Designing a minibinder against a bacterial DUF4258 domain-containing protein

The surface covered by the binder consisted of several strands of the target, the loops beside them and the beginning of a helix. It mixed hydrophobic and aromatic side chains with charged ones. The target was a bacterial DUF4258 domain-containing protein, possibly just one domain of it, and the binder was a helical chain of 72 residues.

Target sequence: MAKIGWIEKIRHGFEADSVLYTRHAKIEMETEEFGRIFDNEVYEAVCKGEVIEEYPDDRPYPSVLILGMTTIARPLHIVCAYNADEDMAIVITVYQPDPELWIDFKRRKRS

Starting binder: QKSKRELKYERLRDLMLKFFGPVFASALANRLFEALDSEDPESEIYYLFYDFLPPDEFEEFAKEFRKFLESQ

In silico complex, binder last:
């Protein structure tokens, strides 16, 4: 179960326009197989999304995998960390989950 | 069986794992590996990582990366 504090802090960062995208995230958004992903879509997905995996041992900050739907029902996976010292969300990567790899966009297929 | 290029990638990933967790390292290792071919690799790591590490950890990461470059 995801900790409510993490997702709420990440959402606060987005609402305050305190978000940092890694270069990797921007490259993945531009080259996404299912179509370019825009910053507003990431915002939409984070604001309404749910944490489906946690990475508490990730560094420099713990991170989570968020599943969210854009306003046009586009599913996005967003790996995001939170820098509490700067009150900043950090988008590590973004992609549209491949239905060949994910069940209901939430559970990894076993084979 | 590993090529010289594959060994270099693994060493670079191992360097990243000293400072980053597996998720950050996995997401960014290819970008850092590509930066080795840039005109100024040290400047590229600044753009890639400046805002992700506390300043003292960034300084240590940059020092270790410089040592990696010198060993190539």
């Amino acid at each position: 179960m995801a900790k409510i504090g993490w997702i709420e802090k990440i959402r606060h960062g987005f609402e305050a326009d305190s978000v940092l995208y890694t270069r990797h995230a921007k490259i993945e958004m531009e080259t996404e197989e299912f179509g370019r992903i825009f910053d507003n879509e990431v915002y939409e997905a984070v604001c309404k999304g749910e944490v489906i995996e946690e990475y508490p041992d990730d560094r420099p900050y713990p991170s989570v995998l968020i599943l969210g739907m854009t306003t046009i029902a586009r599913p996005l996976h967003i790996v995001c960390a939170y820098n509490a010292d700067e009150d900043m969300a950090i988008v590590i990567t973004v992609y549209q989950p491949d239905p060949e790899l994910w069940i209901d966009f939430k559970r990894r297929k076993r084979s | 069986q590993k090529s010289k290029r594959e060994l270099k990638y693994e060493r670079l990933r191992d360097l990243m794992l000293k400072f980053f967790g597996p998720v950050f390292a996995s997401a960014l290792a290819n970008r850092l590996f590509e930066a080795l071919d840039s005109e100024d690799p040290e400047s590229e790591i600044y753009y890639l990582f400046y805002d992700f590490l506390p300043p003292d950890e960034f300084e240590e990461f940059a020092k270790e990366f410089r040592k990696f470059l010198e060993s190539q």

All structures and outcomes here were computed, and none was measured in an assay. At each step, a script mutated the running best, and the variant was compared with that design.

Step 1 introduced G21Y/R31K, in a binder loop and the second helix. The starting design had no reliable placement on the target, so neither Gly21 nor Arg31 had known contacts. The pair was predicted to weaken binding and was dropped. The variant could not be placed reliably either, which left the cause open.

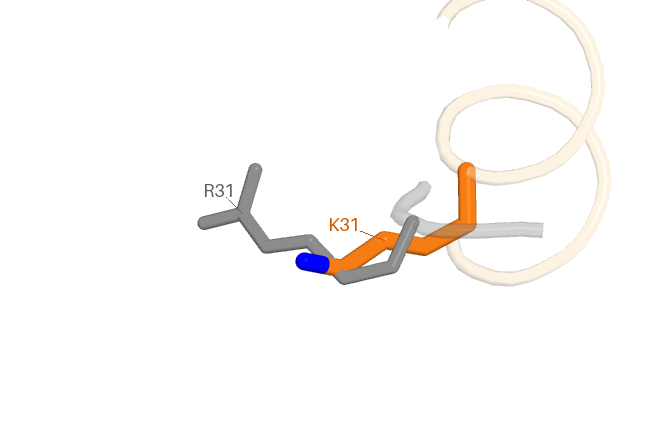
R31K, with no target residue near enough to draw; close-ups show the old side chain in gray, the new one in orange and target residues in blue. Only one of the repeated predictions is pictured each time, with dashes for its possible hydrogen bonds; the description keeps to bonds found in a majority of the models.

Step 2 tried L28D in the second helix, where Leu28 likewise had no established partner. Predicted affinity fell, and the starting design remained the running best. The binding mode was still unresolved, though a carboxylate may have been a poor substitute for a hydrophobic helix residue.

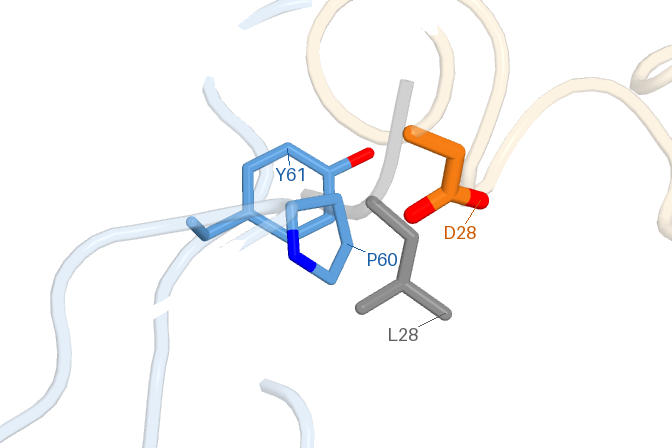
L28D, with target Pro60 and Tyr61.

Step 3 made V23G/S26K near the start of the same helix, where Val23 and Ser26 had no assignable contacts. This was predicted to strengthen binding, and both mutations entered the running best. A well-defined complex now appeared: the backbone of Gly23 hydrogen-bonded to target Asp58, and Lys26 formed a salt bridge with target Glu53. Removing the branched valine may have let the helix approach while the lysine complemented an acidic patch, but their contributions were not separated.

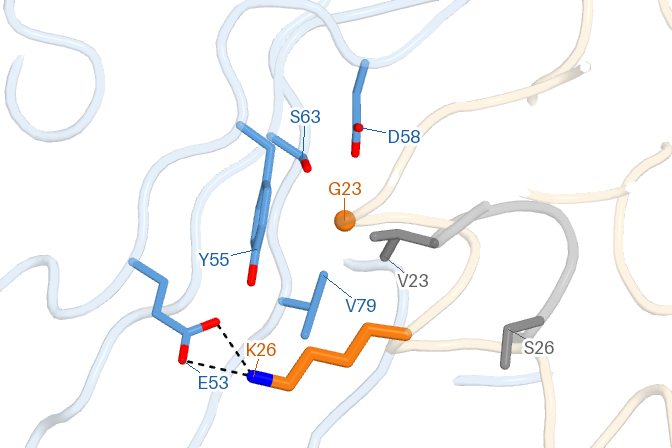
V23G/S26K, with target Glu53, Tyr55, Asp58, Ser63 and Val79.

Step 4 combined P22A/A27R. Binder Pro22 had rested against target Tyr55, and Ala27 against target Val79. The result was a large predicted loss, and the pair was discarded. No dependable binding mode remained. Either the removal of the proline ring or the arrival of a long, charged arginine at a hydrophobic strand surface could have been responsible.

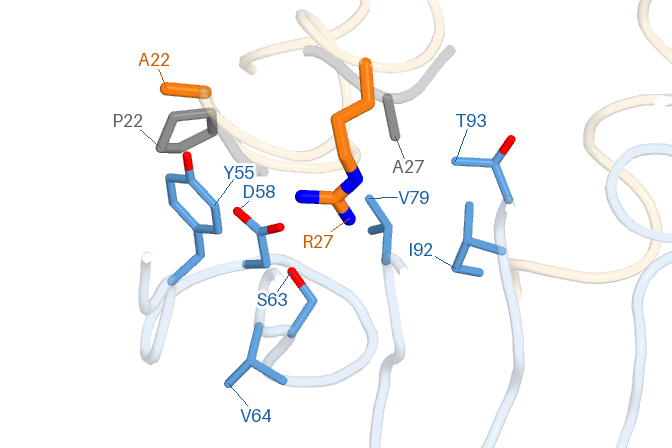
P22A/A27R overlaid on the earlier complex, with target Tyr55, Asp58, Val79 and Ile92.

In step 5, P22V alone replaced the proline that lay against target Tyr55. It was predicted to be strongly deleterious and was not kept. The binder lost its defined position even though valine is also small and nonpolar. Proline stacks well on aromatic rings and suits the first turn of a helix, so its shape and rigidity probably mattered more than hydrophobicity.

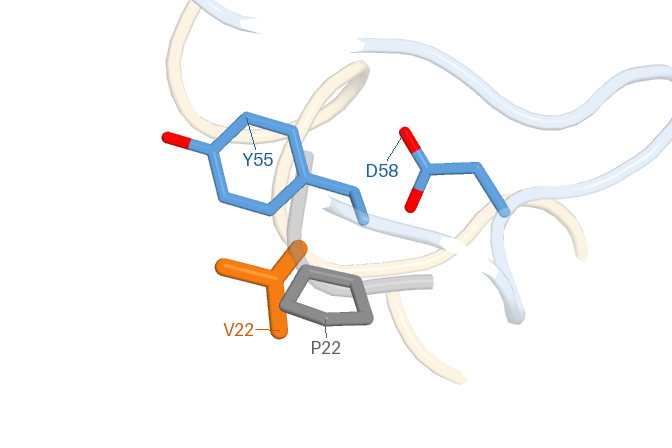
P22V, with target Tyr55 and Asp58.

Step 6 tested F24E/L48H. Binder Phe24 had lain among target Asp58, Pro60, Ser63, Ala81 and Ile92, with its backbone hydrogen-bonded to Asp58, while Leu48 in the third helix had touched target His24. Predicted affinity fell sharply, so the running best stood. The variant had no convincing placement. Glutamate would bring a negative charge into a partly hydrophobic site beside Asp58, although the histidine may have shared the blame.

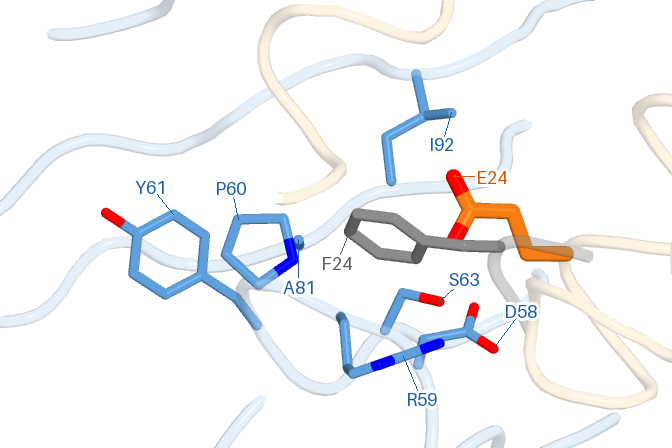
F24E, with target Asp58, Pro60, Ser63, Ala81 and Ile92.

Step 7 applied G23K/F24G to the neighboring binder residues whose backbones had both bonded to target Asp58, with the Phe24 ring also reaching Pro60 and Ile92. The combination was predicted to weaken binding greatly and was set aside. Its contacts could not be established. It plausibly added bulk where the helix ran close to the target and left a cavity where the ring had been.

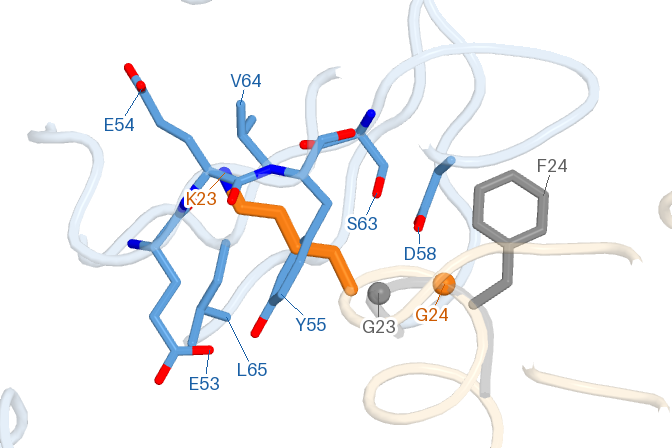
G23K/F24G overlaid on the earlier complex, with target Glu53, Tyr55, Asp58 and Leu65.

Step 8 made the single mutation G23M, at the glycine whose backbone had bonded to target Asp58. This gave a predicted loss, and glycine stayed. Met23 preserved the hydrogen bond and added packing against target Tyr55, Asp58 and Val79, but the binder shifted. Its Pro22 moved from target Tyr55 to Asp58, and the backbone bond to target Arg59 passed from Phe20 to Gly21. The methionine apparently made room for itself at the expense of the surrounding fit.

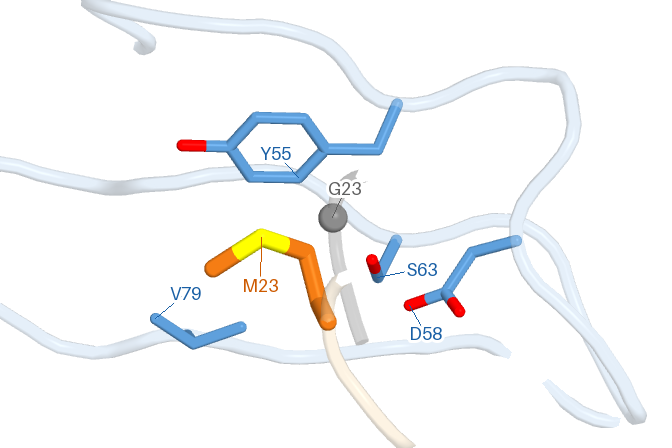
G23M, with target Tyr55, Asp58, Ser63 and Val79.

Step 9 turned to the first helix with F19D. The backbone of binder Phe19 had hydrogen-bonded to target Arg59. The mutation was predicted to be highly deleterious and was rejected. Although aspartate can pair with arginine, no trustworthy complex emerged. The backbone contact did not explain this; perhaps the ring had helped hold the end of the helix in shape.

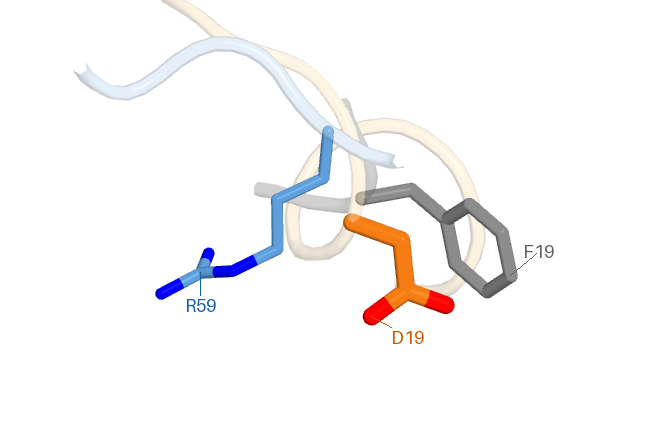
F19D, with target Arg59.

Step 10 tried P22S at the proline packed against target Tyr55. Predicted affinity fell, and the proline was retained. The binding mode again became uncertain, consistent with a need for the proline ring. The penalty was smaller than with valine, possibly because serine is more at home at the start of a helix.

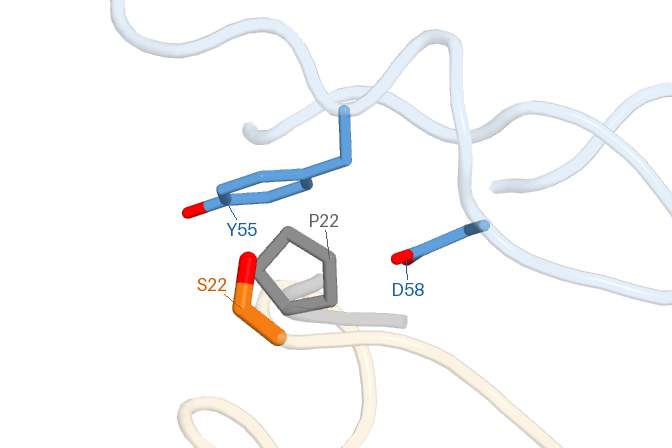
P22S, with target Tyr55 and Asp58.

In step 11, F20E altered a first-helix residue that had shared a backbone-to-backbone hydrogen bond with target Arg59. A large predicted loss followed, and the mutation was dropped. The binder could no longer be positioned with confidence. Since glutamate has the same backbone groups, the phenylalanine side chain may have been supporting the local structure that presented them.

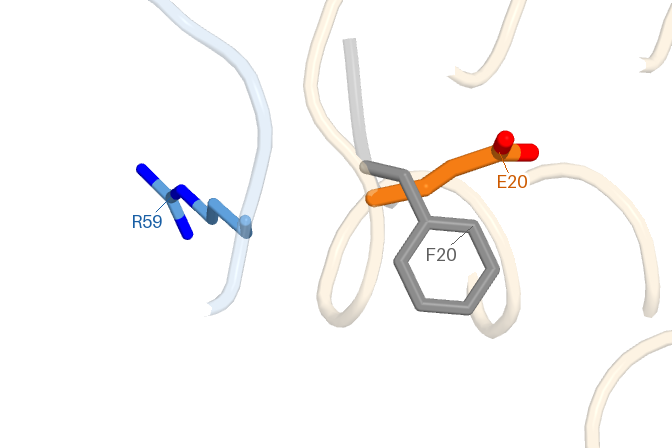
F20E, with target Arg59.

Step 12 introduced F24Y, adding a hydroxyl to the ring that had sat among target Asp58, Pro60, Ser63, Ala81 and Ile92. It was predicted to strengthen binding greatly, and the variant became the running best. Tyr24 packed against target Asp58, Arg59, Pro60 and Ile92 and hydrogen-bonded to the backbone of Tyr61. Binder Phe19, Lys26 and Ala27 gained contacts with target Arg59, Leu65 and Ile92, respectively, while Phe52 lost touch with Ile92. Tyrosine probably suited the site because it retained aromatic packing and gave the target loop a polar partner.

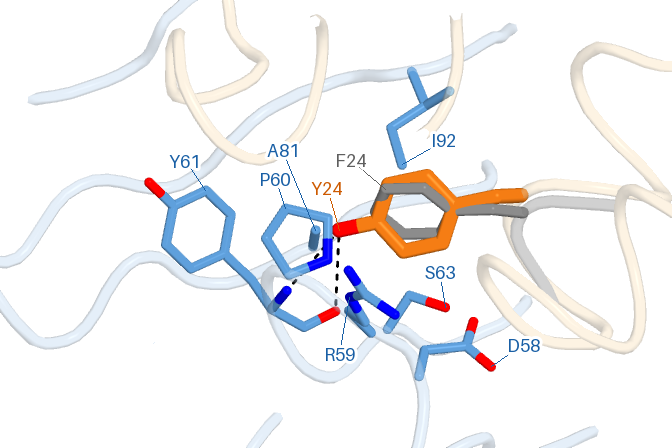
F24Y, with target Asp58, Arg59, Pro60, Tyr61 and Ile92.

Step 13 tested R31W further along the second helix, where Arg31 had leaned on target His24. Predicted affinity dropped steeply, and arginine was kept. Trp31 still touched His24, but binder Ala27 lost its backbone bond to that histidine, and Phe19 and Lys26 parted from target Arg59 and Leu65. Binder Tyr24 picked up contacts with target Asp58, Ser63 and Ala81. The rigid indole seemed to disturb the seating of the helix in a way the flexible arginine had not.

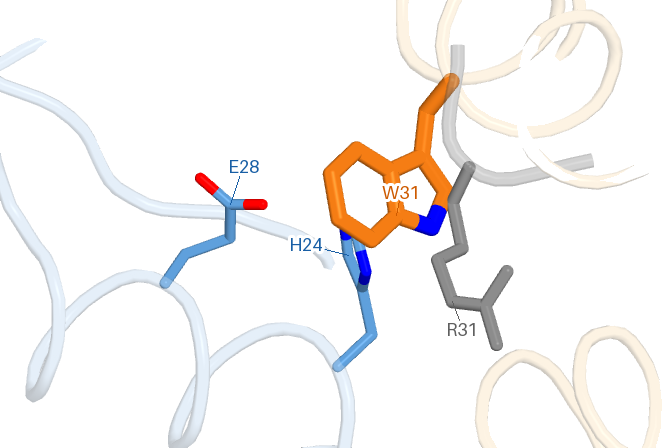
R31W, with target His24 and Glu28.

Step 14 paired F20L/R31W, changing the binder residues that had bonded to the backbone of target Arg59 and packed against target His24. The pair was predicted to be strongly deleterious and was discarded. This time no clear binding mode survived. Because R31W alone had retained one, the leucine probably added damage of its own.

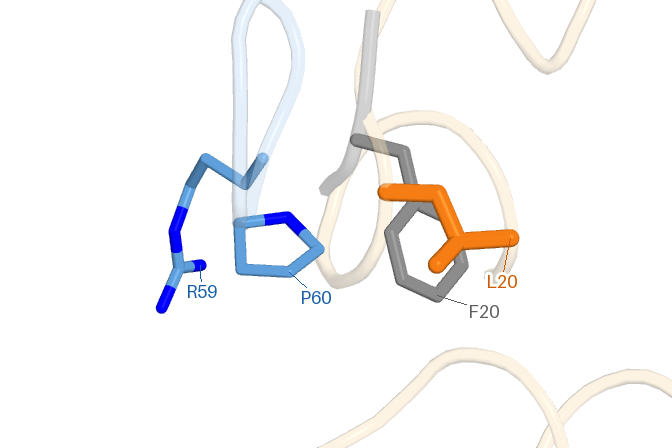
F20L, with target Arg59 and Pro60.

Step 15 made A27H. Binder Ala27 had nestled against target Val79, Ile92 and Thr93, with a backbone hydrogen bond to target His24. The mutation was predicted to weaken binding substantially, leaving the running best unchanged. His27 hydrogen-bonded to target Tyr55 and packed against Tyr55, Leu65 and Val79, but no longer met Ile92 or Thr93. Binder Tyr24 also lost target Pro60, and Lys26 lost Leu65. The space over the strands was probably too tight for a larger polar residue, in keeping with the variant carrying A27R.

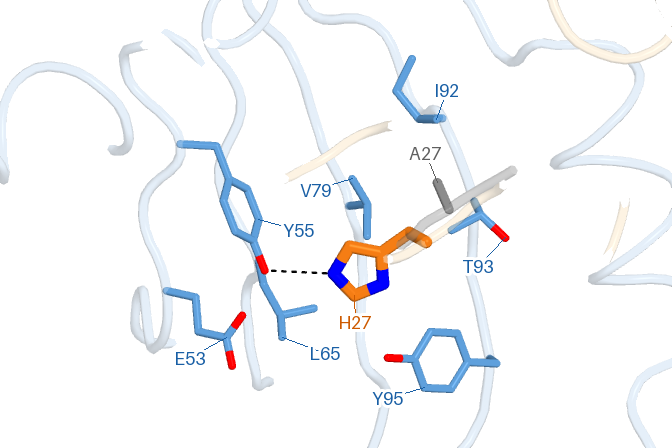
A27H, with target Tyr55, Leu65, Val79, Ile92 and Thr93.

Step 16 combined R31W/A35Y in the second helix. Arg31 had contacted target His24, whereas Ala35 had no consistent partner. The outcome was a large predicted loss, and neither mutation was carried forward. Trp31 stayed against His24, and Tyr35 only grazed target Arg23. Binder Phe19, Tyr24 and Lys26 lost their packing on target Arg59, Pro60 and Leu65, respectively. The rearrangement resembled that with R31W alone, suggesting that the added tyrosine did little to offset it.

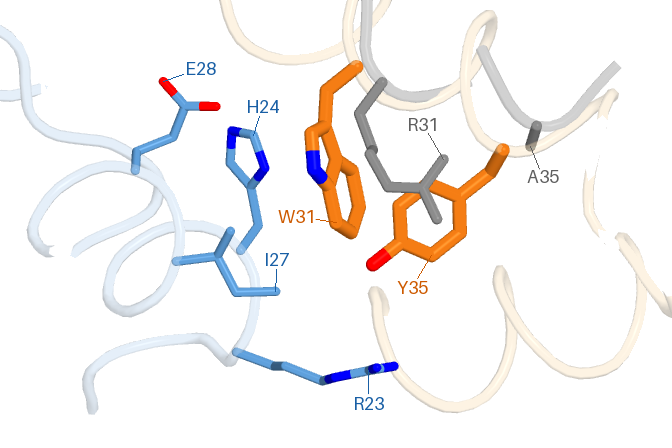
R31W/A35Y, with target Arg23, His24, Ile27 and Glu28.

Step 17 tried F20L by itself, at the residue whose backbone had bonded to that of target Arg59. Predicted affinity fell sharply, and the phenylalanine stayed. As with glutamate, the binder's placement became unreliable, so hydrophobicity alone was evidently insufficient. The backbone contact offered no explanation, but the aromatic ring may have been needed to brace this part of the binder.

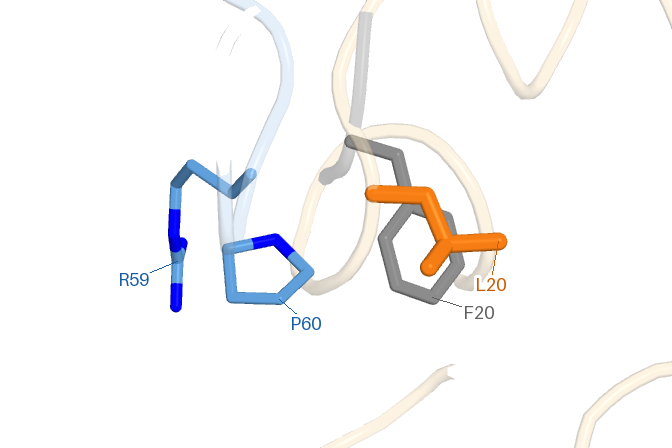
F20L, with target Arg59 and Pro60.

The best design overall came from step 12 and carried V23G/S26K/F24Y. It was predicted to bind far more strongly than the starting design, with a confidently modelled interface.

Final binder: QKSKRELKYERLRDLMLKFFGPGYAKALANRLFEALDSEDPESEIYYLFYDFLPPDEFEEFAKEFRKFLESQ

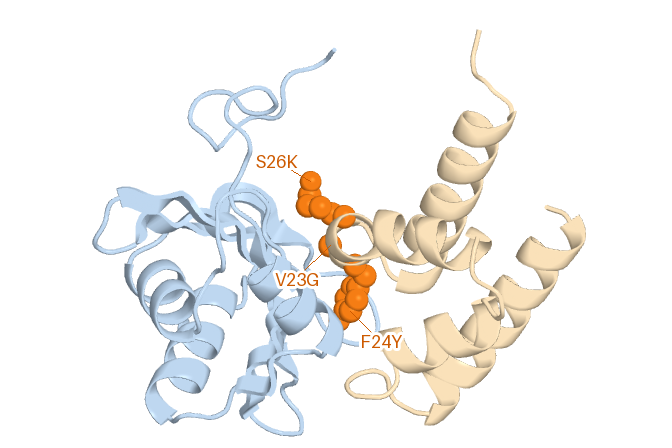
The final complex, with the target in pale blue, the binder in pale orange and the side chains that differ from the start as orange spheres.

For this target, the predictions favored a close-fitting second helix carrying the core of the interface. Binder position 22 preferred proline against target Tyr55, and position 23 preferred glycine beside Asp58. Position 24 did best with tyrosine, which packed between the target loop and Ile92 and bonded to the backbone of Tyr61. Position 27 favored a small alanine over target Val79, Ile92 and Thr93, and position 31 favored arginine over tryptophan at target His24. Lys26, which arrived together with Gly23, first paired with target Glu53 and packed on Leu65 in the final model. Phenylalanine was preferred at binder positions 19 and 20, next to target Arg59.

Other binder residues completed the modelled interface, although their preferences were little explored or untested. Leu28 and Leu48 packed on target His24, the loop from Asp51 to Pro54 covered target Thr22, Pro60, Tyr61 and Ile90, and Glu57 and Glu60 formed salt bridges with target Arg59.

The predictions argued against replacing Pro22, adding bulk at positions 23 or 27, placing tryptophan at 31, or giving up the aromatic rings at 19, 20 or 24. They favored preserving the seating of the helix over adding contacts that disturbed it.